# Antibody replacements against a Ligilactobacillus minor capsid protein

Target, the minor capsid protein from Ligilactobacillus: MIDLEERLQEAITSANLDLPTELYSGYLSGLDTPELRLMLLPGSQTIEEDMVGNKTRQFLAEVRMRDDDESRIQDTLYKIASFLDSEAFNLQSGNSSFTFTDLTITDFPHLIYADEGGKLIYTLDFSLTVDTYANGKD

Starting antibody Fv, numbered sequentially along each chain: VH: EVKLVESGGGLVQPGGSLKLSCAASGITFSASYMSWVRQTPEKRLEWVAYISTIGSVAYYPDTVKGRFTISRDNAKNSLYLQMSSLRSEDTAMYYCARLGLLKGSDYDEDVWGAGTTVTVSS VL: DIQMTQSPSSLSASLGGKVTITCKASQDIDDYLAWYQHKPGKGPRLLIQYASTLQPDIPSRFTGSGSGRDYSFSISNLEPEDIAIYYCLQYLDGFTFGGGTQLEIK

Co-folded model of the target and the binder:
Amino acid sequence: MIDLEERLQEAITSANLDLPTELYSGYLSGLDTPELRLMLLPGSQTIEEDMVGNKTRQFLAEVRMRDDDESRIQDTLYKIASFLDSEAFNLQSGNSSFTFTDLTITDFPHLIYADEGGKLIYTLDFSLTVDTYANGKD
Amino acid sequence: EVKLVESGGGLVQPGGSLKLSCAASGITFSASYMSWVRQTPEKRLEWVAYISTIGSVAYYPDTVKGRFTISRDNAKNSLYLQMSSLRSEDTAMYYCARLGLLKGSDYDEDVWGAGTTVTVSS
Amino acid sequence: DIQMTQSPSSLSASLGGKVTITCKASQDIDDYLAWYQHKPGKGPRLLIQYASTLQPDIPSRFTGSGSGRDYSFSISNLEPEDIAIYYCLQYLDGFTFGGGTQLEIK
């Protein structure tokens, strides 16, 4: 099992970004503020495969934040974006299931939802490029 | 085998209480976000409750907030729904579910039980 | 709260044909839309997540499309086993099911 999402969550949480709430991999409840959630999206792509079945794969990911304080959303998501976009950013698998190659911000923080009660959801979208290994789970 | 089995449904009078149980097997229950979803007699599906992996956070729509309590016992791989102040509108088939929408299809399977029936009738 | 309007509420079609079901969200849900199949005596079955991503072991004759507020679900080459109620689900902010569509094969 690739542990990419777990390592990504840990990296953001451990970066001392002074986040206003805990980052989880999970659903937004529709009820609380602030909420901060990480999600790997379906539809990863194989960019390259070698003769033994090792692959270079691209994963899409989002960090979503639900809040009624737009300044807090902006501050929080841009802190996360700056951390992810830094030259020093790296991930190491805890079970040797992947090797991290690159992270690219595909969309900087932007609004995707607003309701009549003043609740907002912003998303930060990015891709991760990793190498995975044939029989790497064995 | 991945399996969720609900129990505890039955007939109850308005204002009464019931506790539903869901036994999980074949999944990493302690790592799973869990839900209760109900199907009304009109065949509408309604989300009823959602609980985090360790039970630290629980969410409810306004239709059941204050009357229903979701809980879990990770040592027993069990999910619960305590229902009180039951109304005729709560009559439904109640499903235990782990929604598989977070990590894509490669890792977490979407899993539902077969349901347990709650009938609230005078 | 995000409302989901699913159409039609029921429909009847011939074996081998094609049907299309739509869901409209009260506001943009950014592709956080799933499609479920529900048969009597069983729990709902996830067919499609994130608007168009087909689950493993689901035949490619099931398709999902759309964006923003407007989403469609189609079944081609209809088979008797497709008799069921179909639901959309938004999961951007909380959870809201569409009203359901009963499919019958004539």

All structures here are computer-generated, and the effects on binding are predicted from them, not measured.

## Trial 1: heavy-chain Leu101Asn

In silico, the Leu101Asn variant's affinity is on par with the starting antibody, which remains the working design. In CDR-H3, leucine packs against target Tyr27 and hydrogen-bonds to it through its own backbone. Asparagine rests on target Met39 instead, while heavy-chain Gly100 takes over the bond, perhaps compensating.

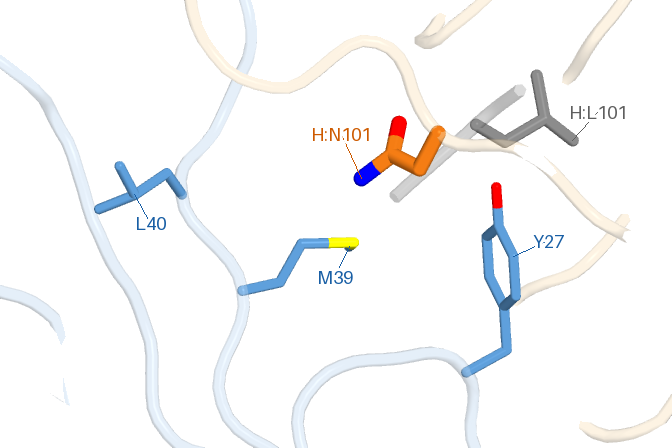
Heavy-chain Leu101Asn, with the old side chain gray, the new orange, and target Tyr27, Met39 and Leu40 blue. These views use one predicted model apiece and draw its polar contacts as dashes; some don't hold up in repeat predictions, and the text doesn't count them.

## Trial 2: heavy-chain Leu99Phe, light-chain Gln27Tyr and Phe95Leu

Next to the working design, this variant is predicted to bind better, and all three replacements are kept. Heavy-chain Phe99 and light-chain Leu95 lie against target Tyr27, as their predecessors do. Light-chain Tyr27 preserves packing with target Tyr113 and adds a hydrogen bond to the target's Ala114 backbone. This trial cannot separate their contributions.

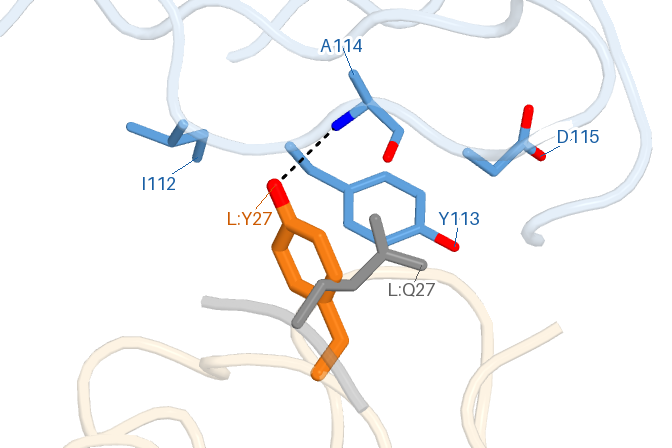
Light-chain Gln27Tyr beside target Tyr113 and Ala114.

## Trial 3: light-chain Tyr27Gln and Tyr32Glu

The antibody with this pair should bind less avidly than the working design, so neither is kept. Gln27 hydrogen-bonds to target Tyr113 but loses the bond to target Ala114. Glu32 gains a salt bridge with target Arg64, yet puts negative charge near target Glu62, the tyrosine's hydrogen-bond partner. Either replacement could be responsible.

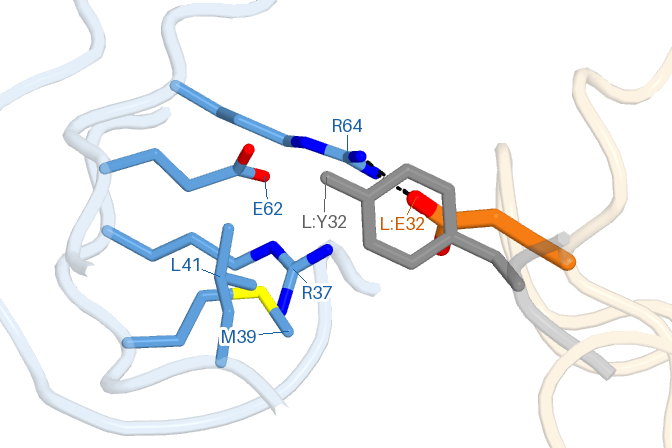
Light-chain Tyr32Glu near target Glu62 and Arg64.

## Trial 4: heavy-chain Val57Phe and Tyr59Lys

The binding prediction for this CDR-H2 pair is a large loss, and it is discarded. Val57 normally rests on target Tyr24, while Tyr59 contacts target Ser29 and Asp32 and hydrogen-bonds to target Arg37. The variant cannot be placed reliably, so no new contacts can explain the result.

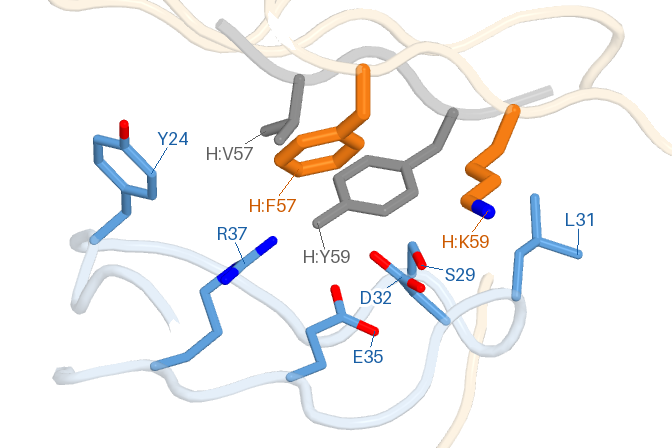
Heavy-chain Val57Phe and Tyr59Lys with target Tyr24, Ser29, Asp32 and Arg37.

## Trial 5: heavy-chain Leu102Gly

The computed affinity with Leu102Gly exceeds that of the working design, and it is kept. Leucine presses against target Gly26, Tyr27 and Met39, whereas glycine only grazes target Met39 through Pro42. Meanwhile, heavy-chain Phe99 gains a backbone hydrogen bond to target Tyr27, and heavy-chain Leu101 regains packing there. Removing bulk may let the loop settle around that ring.

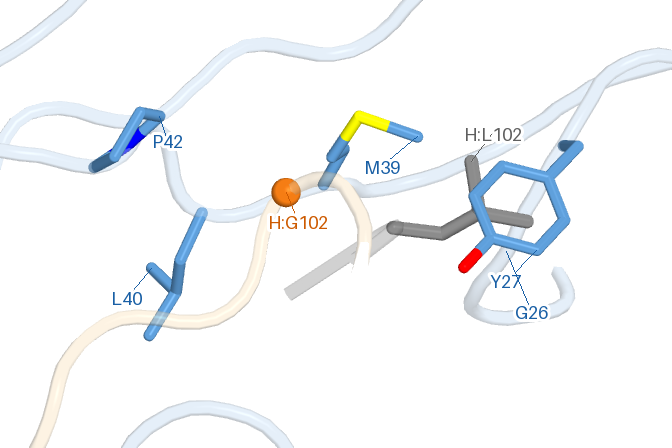
Heavy-chain Leu102Gly near target Gly26, Tyr27 and Met39.

## Trial 6: heavy-chain Lys103Glu and light-chain Tyr32Glu

This variant is predicted to associate more readily than the working design, and both replacements carry forward. Heavy-chain 103 trades a salt bridge with target Glu5 for packing against target Met39. Light-chain 32 trades its hydrogen bond with target Glu62 for a salt bridge with target Arg64. Tyr32Glu has now accompanied both a loss and a gain, so its own effect is unclear.

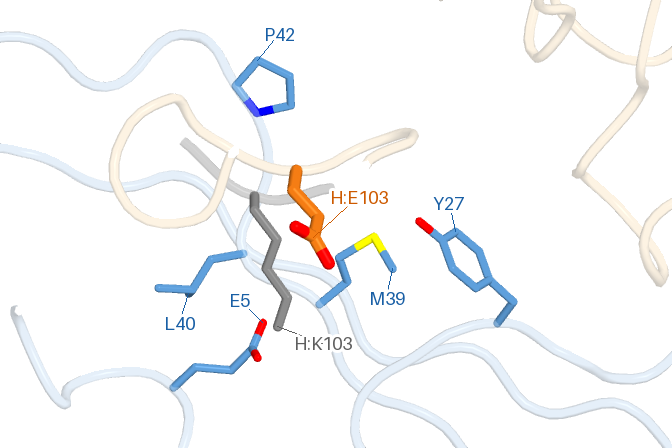
Heavy-chain Lys103Glu with target Glu5 and Met39.

## Trial 7: heavy-chain Tyr33Gln

In silico, affinity declines with Tyr33Gln, so tyrosine stays. Its CDR-H1 ring covers target Ser25, Gly26 and Tyr27. Glutamine offers only a hydrogen bond to that serine's backbone, and the antibody shifts position. This target loop seems to favor a broad packing surface.

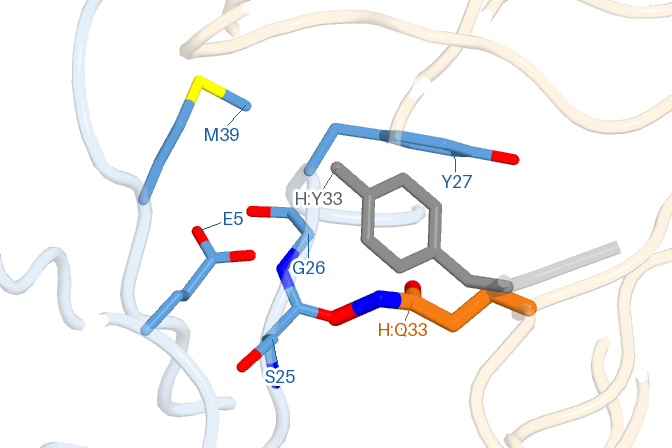
Heavy-chain Tyr33Gln beside target Ser25, Gly26 and Tyr27.

## Trial 8: light-chain Tyr27Gln

Next to the working design, the Tyr27Gln variant is predicted to bind far worse and is dropped. Glutamine still engages target Tyr113 but loses tyrosine's packing and hydrogen bond with target Ala114. Tested alone, this reversion suggests that reaching further along that strand matters, although some heavy-chain contacts also disappear.

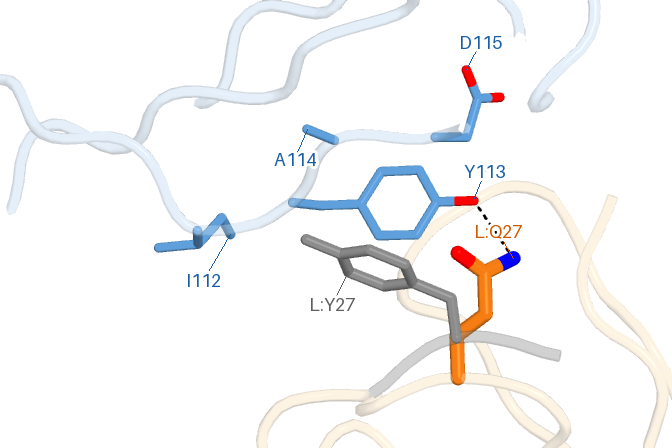
Light-chain Tyr27Gln beside target Tyr113 and Ala114.

## Trial 9: heavy-chain Val57Thr

The antibody with Val57Thr is expected to bind far less avidly, so valine stays. Valine packs against target Glu22 and Tyr24, while threonine hardly reaches Tyr24. The two have similar shapes, so exchanging a methyl for a hydroxyl probably spoils a nonpolar contact.

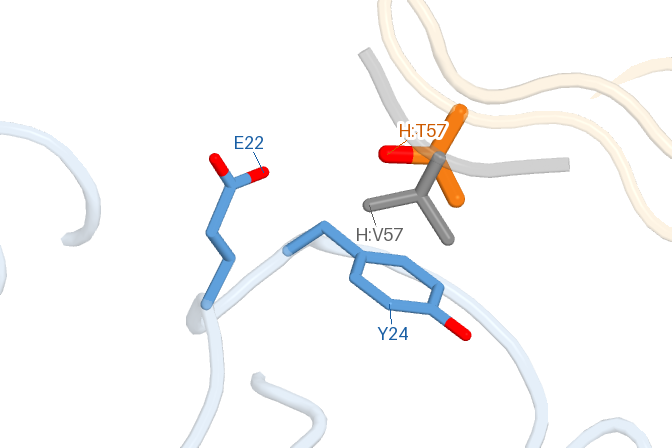
Heavy-chain Val57Thr near target Glu22 and Tyr24.

## Trial 10: heavy-chain Val57Thr, light-chain Glu32Asn and Leu95Phe

The binding prediction for these replacements is a loss, and none is kept. Thr57 holds no lasting contact where valine meets target Glu22 and Tyr24. Asn32 reduces the salt bridge with target Arg64 to a hydrogen bond, while Phe95 meets target Tyr27 more fully than leucine. The loss is milder than with Val57Thr alone, so the light-chain pair may partly compensate.

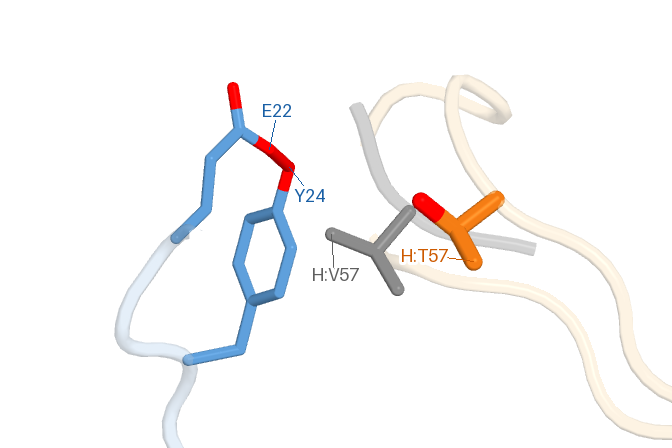
Heavy-chain Val57Thr with target Glu22 and Tyr24.

## Trial 11: heavy-chain Tyr59Leu

The computed affinity with Tyr59Leu falls far below that of the working design, which stands. Tyrosine spans target Tyr24, Ser29, Asp32 and Glu35, and of these leucine retains only Asp32. Hydrophobicity alone apparently cannot replace the ring's reach and flat face.

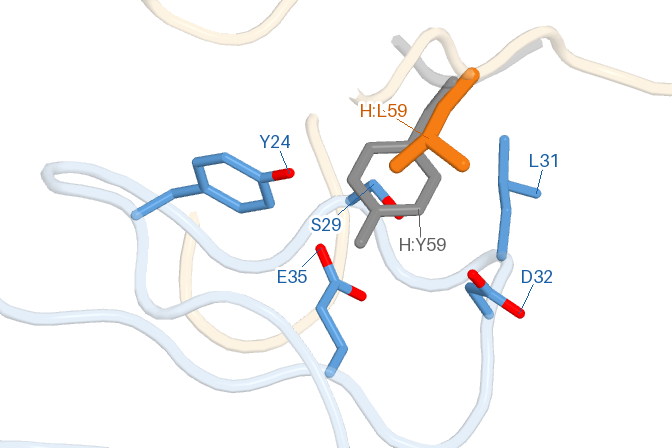
Heavy-chain Tyr59Leu among target Tyr24, Ser29, Asp32 and Glu35.

## Trial 12: heavy-chain Tyr59Ile, Gly100Ile and Gly102Trp

This variant is predicted to associate far less readily and is discarded. Ile59 reaches only target Ser29 and Leu31, and Ile100 lacks even glycine's faint contact with target Tyr27. Trp102 fills the space against target Gly26, Tyr27 and Met39 that leucine once occupied. Losing the ring at 59 and restoring bulk at 102 are both plausible causes.

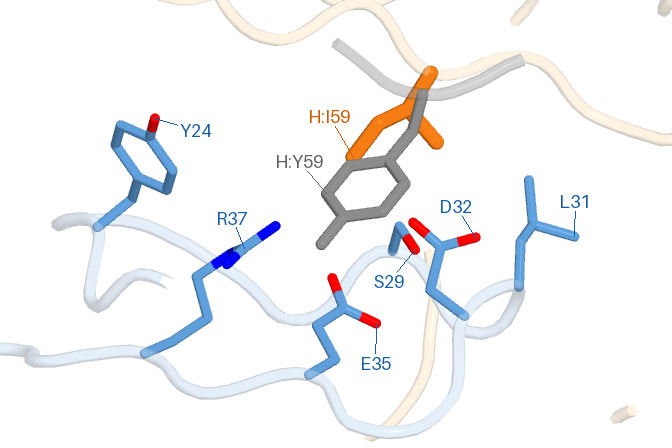
Heavy-chain Tyr59Ile near target Tyr24, Ser29 and Leu31.

## Trial 13: heavy-chain Ala31Gln and Tyr59Gly, light-chain Tyr50Phe

In silico, this variant's affinity declines, leaving the working design unchanged. Gly59 gives up tyrosine's broad packing and merely brushes target Leu31. Heavy-chain 31 makes little contact either way, while light-chain Phe50 retains target Pro42 and adds target Leu41. The antibody also shifts, making individual effects hard to assign.

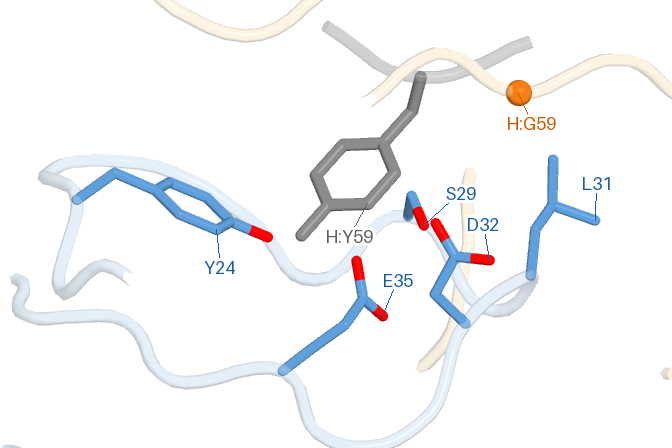
Heavy-chain Tyr59Gly with target Tyr24, Ser29 and Leu31.

## Trial 14: heavy-chain Val57Tyr

Next to the working design, the Val57Tyr variant is predicted to bind far worse and is dropped. Tyrosine keeps target Tyr24, loses target Glu22 and hydrogen-bonds to target Arg37. However, heavy-chain Tyr33, Trp47 and Tyr59 each lose packing, suggesting that the larger side chain disturbs the surrounding fit.

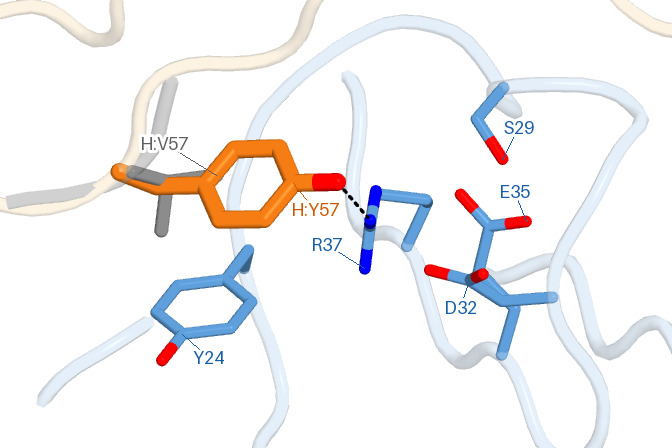
Heavy-chain Val57Tyr near target Tyr24 and Arg37, with the old antibody laid onto the new pose.

## Trial 15: heavy-chain Tyr107Lys

The antibody with Tyr107Lys is expected to bind more avidly and becomes the working design. Tyrosine packs against target Met1 and Leu40, whereas lysine forms a salt bridge with target Glu5. That helical glutamate lost a positive partner in trial 6, and supplying another probably explains the gain.

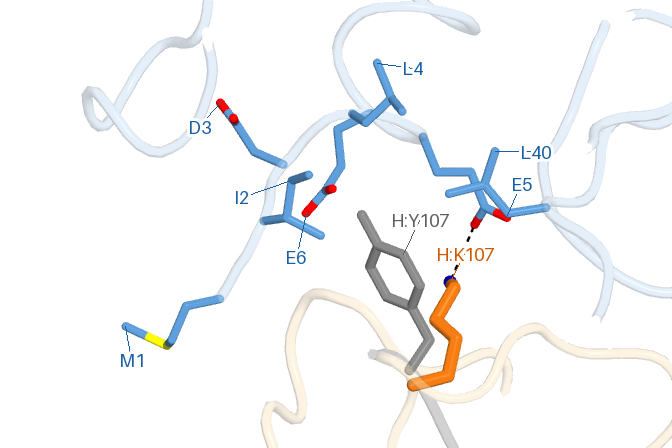
Heavy-chain Tyr107Lys with target Met1, Glu5 and Leu40.

## Trial 16: light-chain Tyr27Asn

The binding prediction for Tyr27Asn is essentially no change, so tyrosine stays. Tyrosine lies against target Tyr113 and Ala114, while asparagine packs against the former and hydrogen-bonds to the latter's backbone. Since glutamine misses target Ala114, engaging both residues may matter more than having a ring.

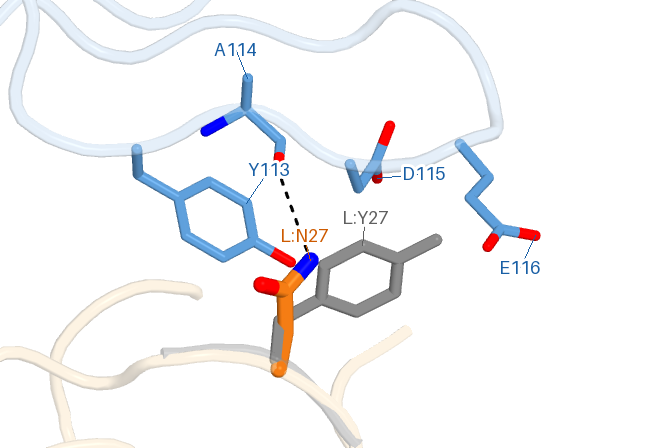
Light-chain Tyr27Asn beside target Tyr113 and Ala114.

## Trial 17: heavy-chain Ser56His and Phe99Trp, light-chain Asp93Ile

The computed affinity with these replacements trails that of the working design, and none is kept. His56 preserves serine's hydrogen bond to target Glu22. Trp99 still packs against target Tyr27 but loses its backbone hydrogen bond there. Ile93 contacts target Tyr113 and Ile121 but gives up aspartate's salt bridge to target Arg66. These lost bonds may outweigh removing a negative charge near target Asp115.

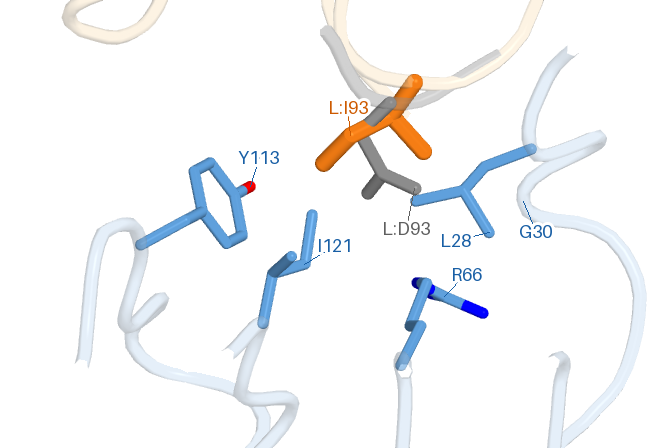
Light-chain Asp93Ile among target Arg66, Tyr113 and Ile121.

## The resulting design

The best design comes from trial 15 and is predicted to bind far better than the start, with a confidently modelled interface. It carries heavy-chain Leu99Phe, Leu102Gly, Lys103Glu and Tyr107Lys, plus light-chain Gln27Tyr, Tyr32Glu and Phe95Leu.

Final sequence: VH: EVKLVESGGGLVQPGGSLKLSCAASGITFSASYMSWVRQTPEKRLEWVAYISTIGSVAYYPDTVKGRFTISRDNAKNSLYLQMSSLRSEDTAMYYCARFGLGEGSDKDEDVWGAGTTVTVSS VL: DIQMTQSPSSLSASLGGKVTITCKASYDIDDELAWYQHKPGKGPRLLIQYASTLQPDIPSRFTGSGSGRDYSFSISNLEPEDIAIYYCLQYLDGLTFGGGTQLEIK

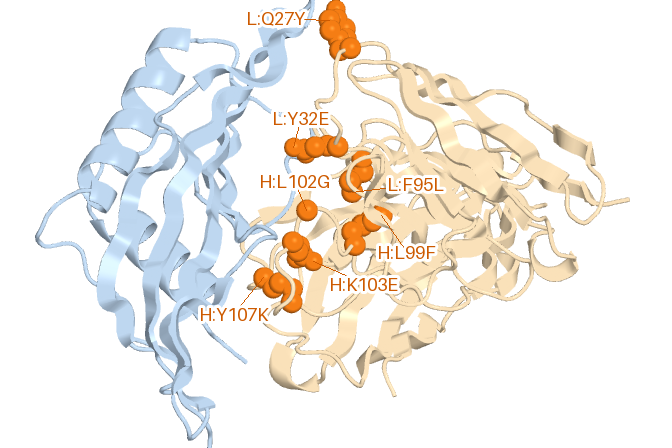
The final complex, with the target pale blue, the antibody pale orange and the replaced side chains as orange spheres.

## What this target wants from a binder

The predictions favor broad packing along the target loop from Glu22 to Asp32. That means tyrosines at heavy-chain 33 and 59 and a compact, nonpolar valine at heavy-chain 57. Heavy-chain Phe99 and Leu101 hold target Tyr27 through packing and backbone hydrogen bonds, apparently helped by glycine at heavy-chain 102, although 101 tolerates asparagine.

Elsewhere, they favor tyrosine or asparagine at light-chain 27, reaching target Tyr113 and Ala114, and lysine at heavy-chain 107, facing target Glu5. Heavy-chain Asp106 and light-chain Glu32 and Asp93 pair with target Arg57, Arg64 and Arg66 respectively, though no trial isolates these bridges.

The predictions argue against removing the rings at heavy-chain 33 or 59, adding polarity or bulk at heavy-chain 57, restoring bulk at heavy-chain 102, and returning light-chain 27 to glutamine.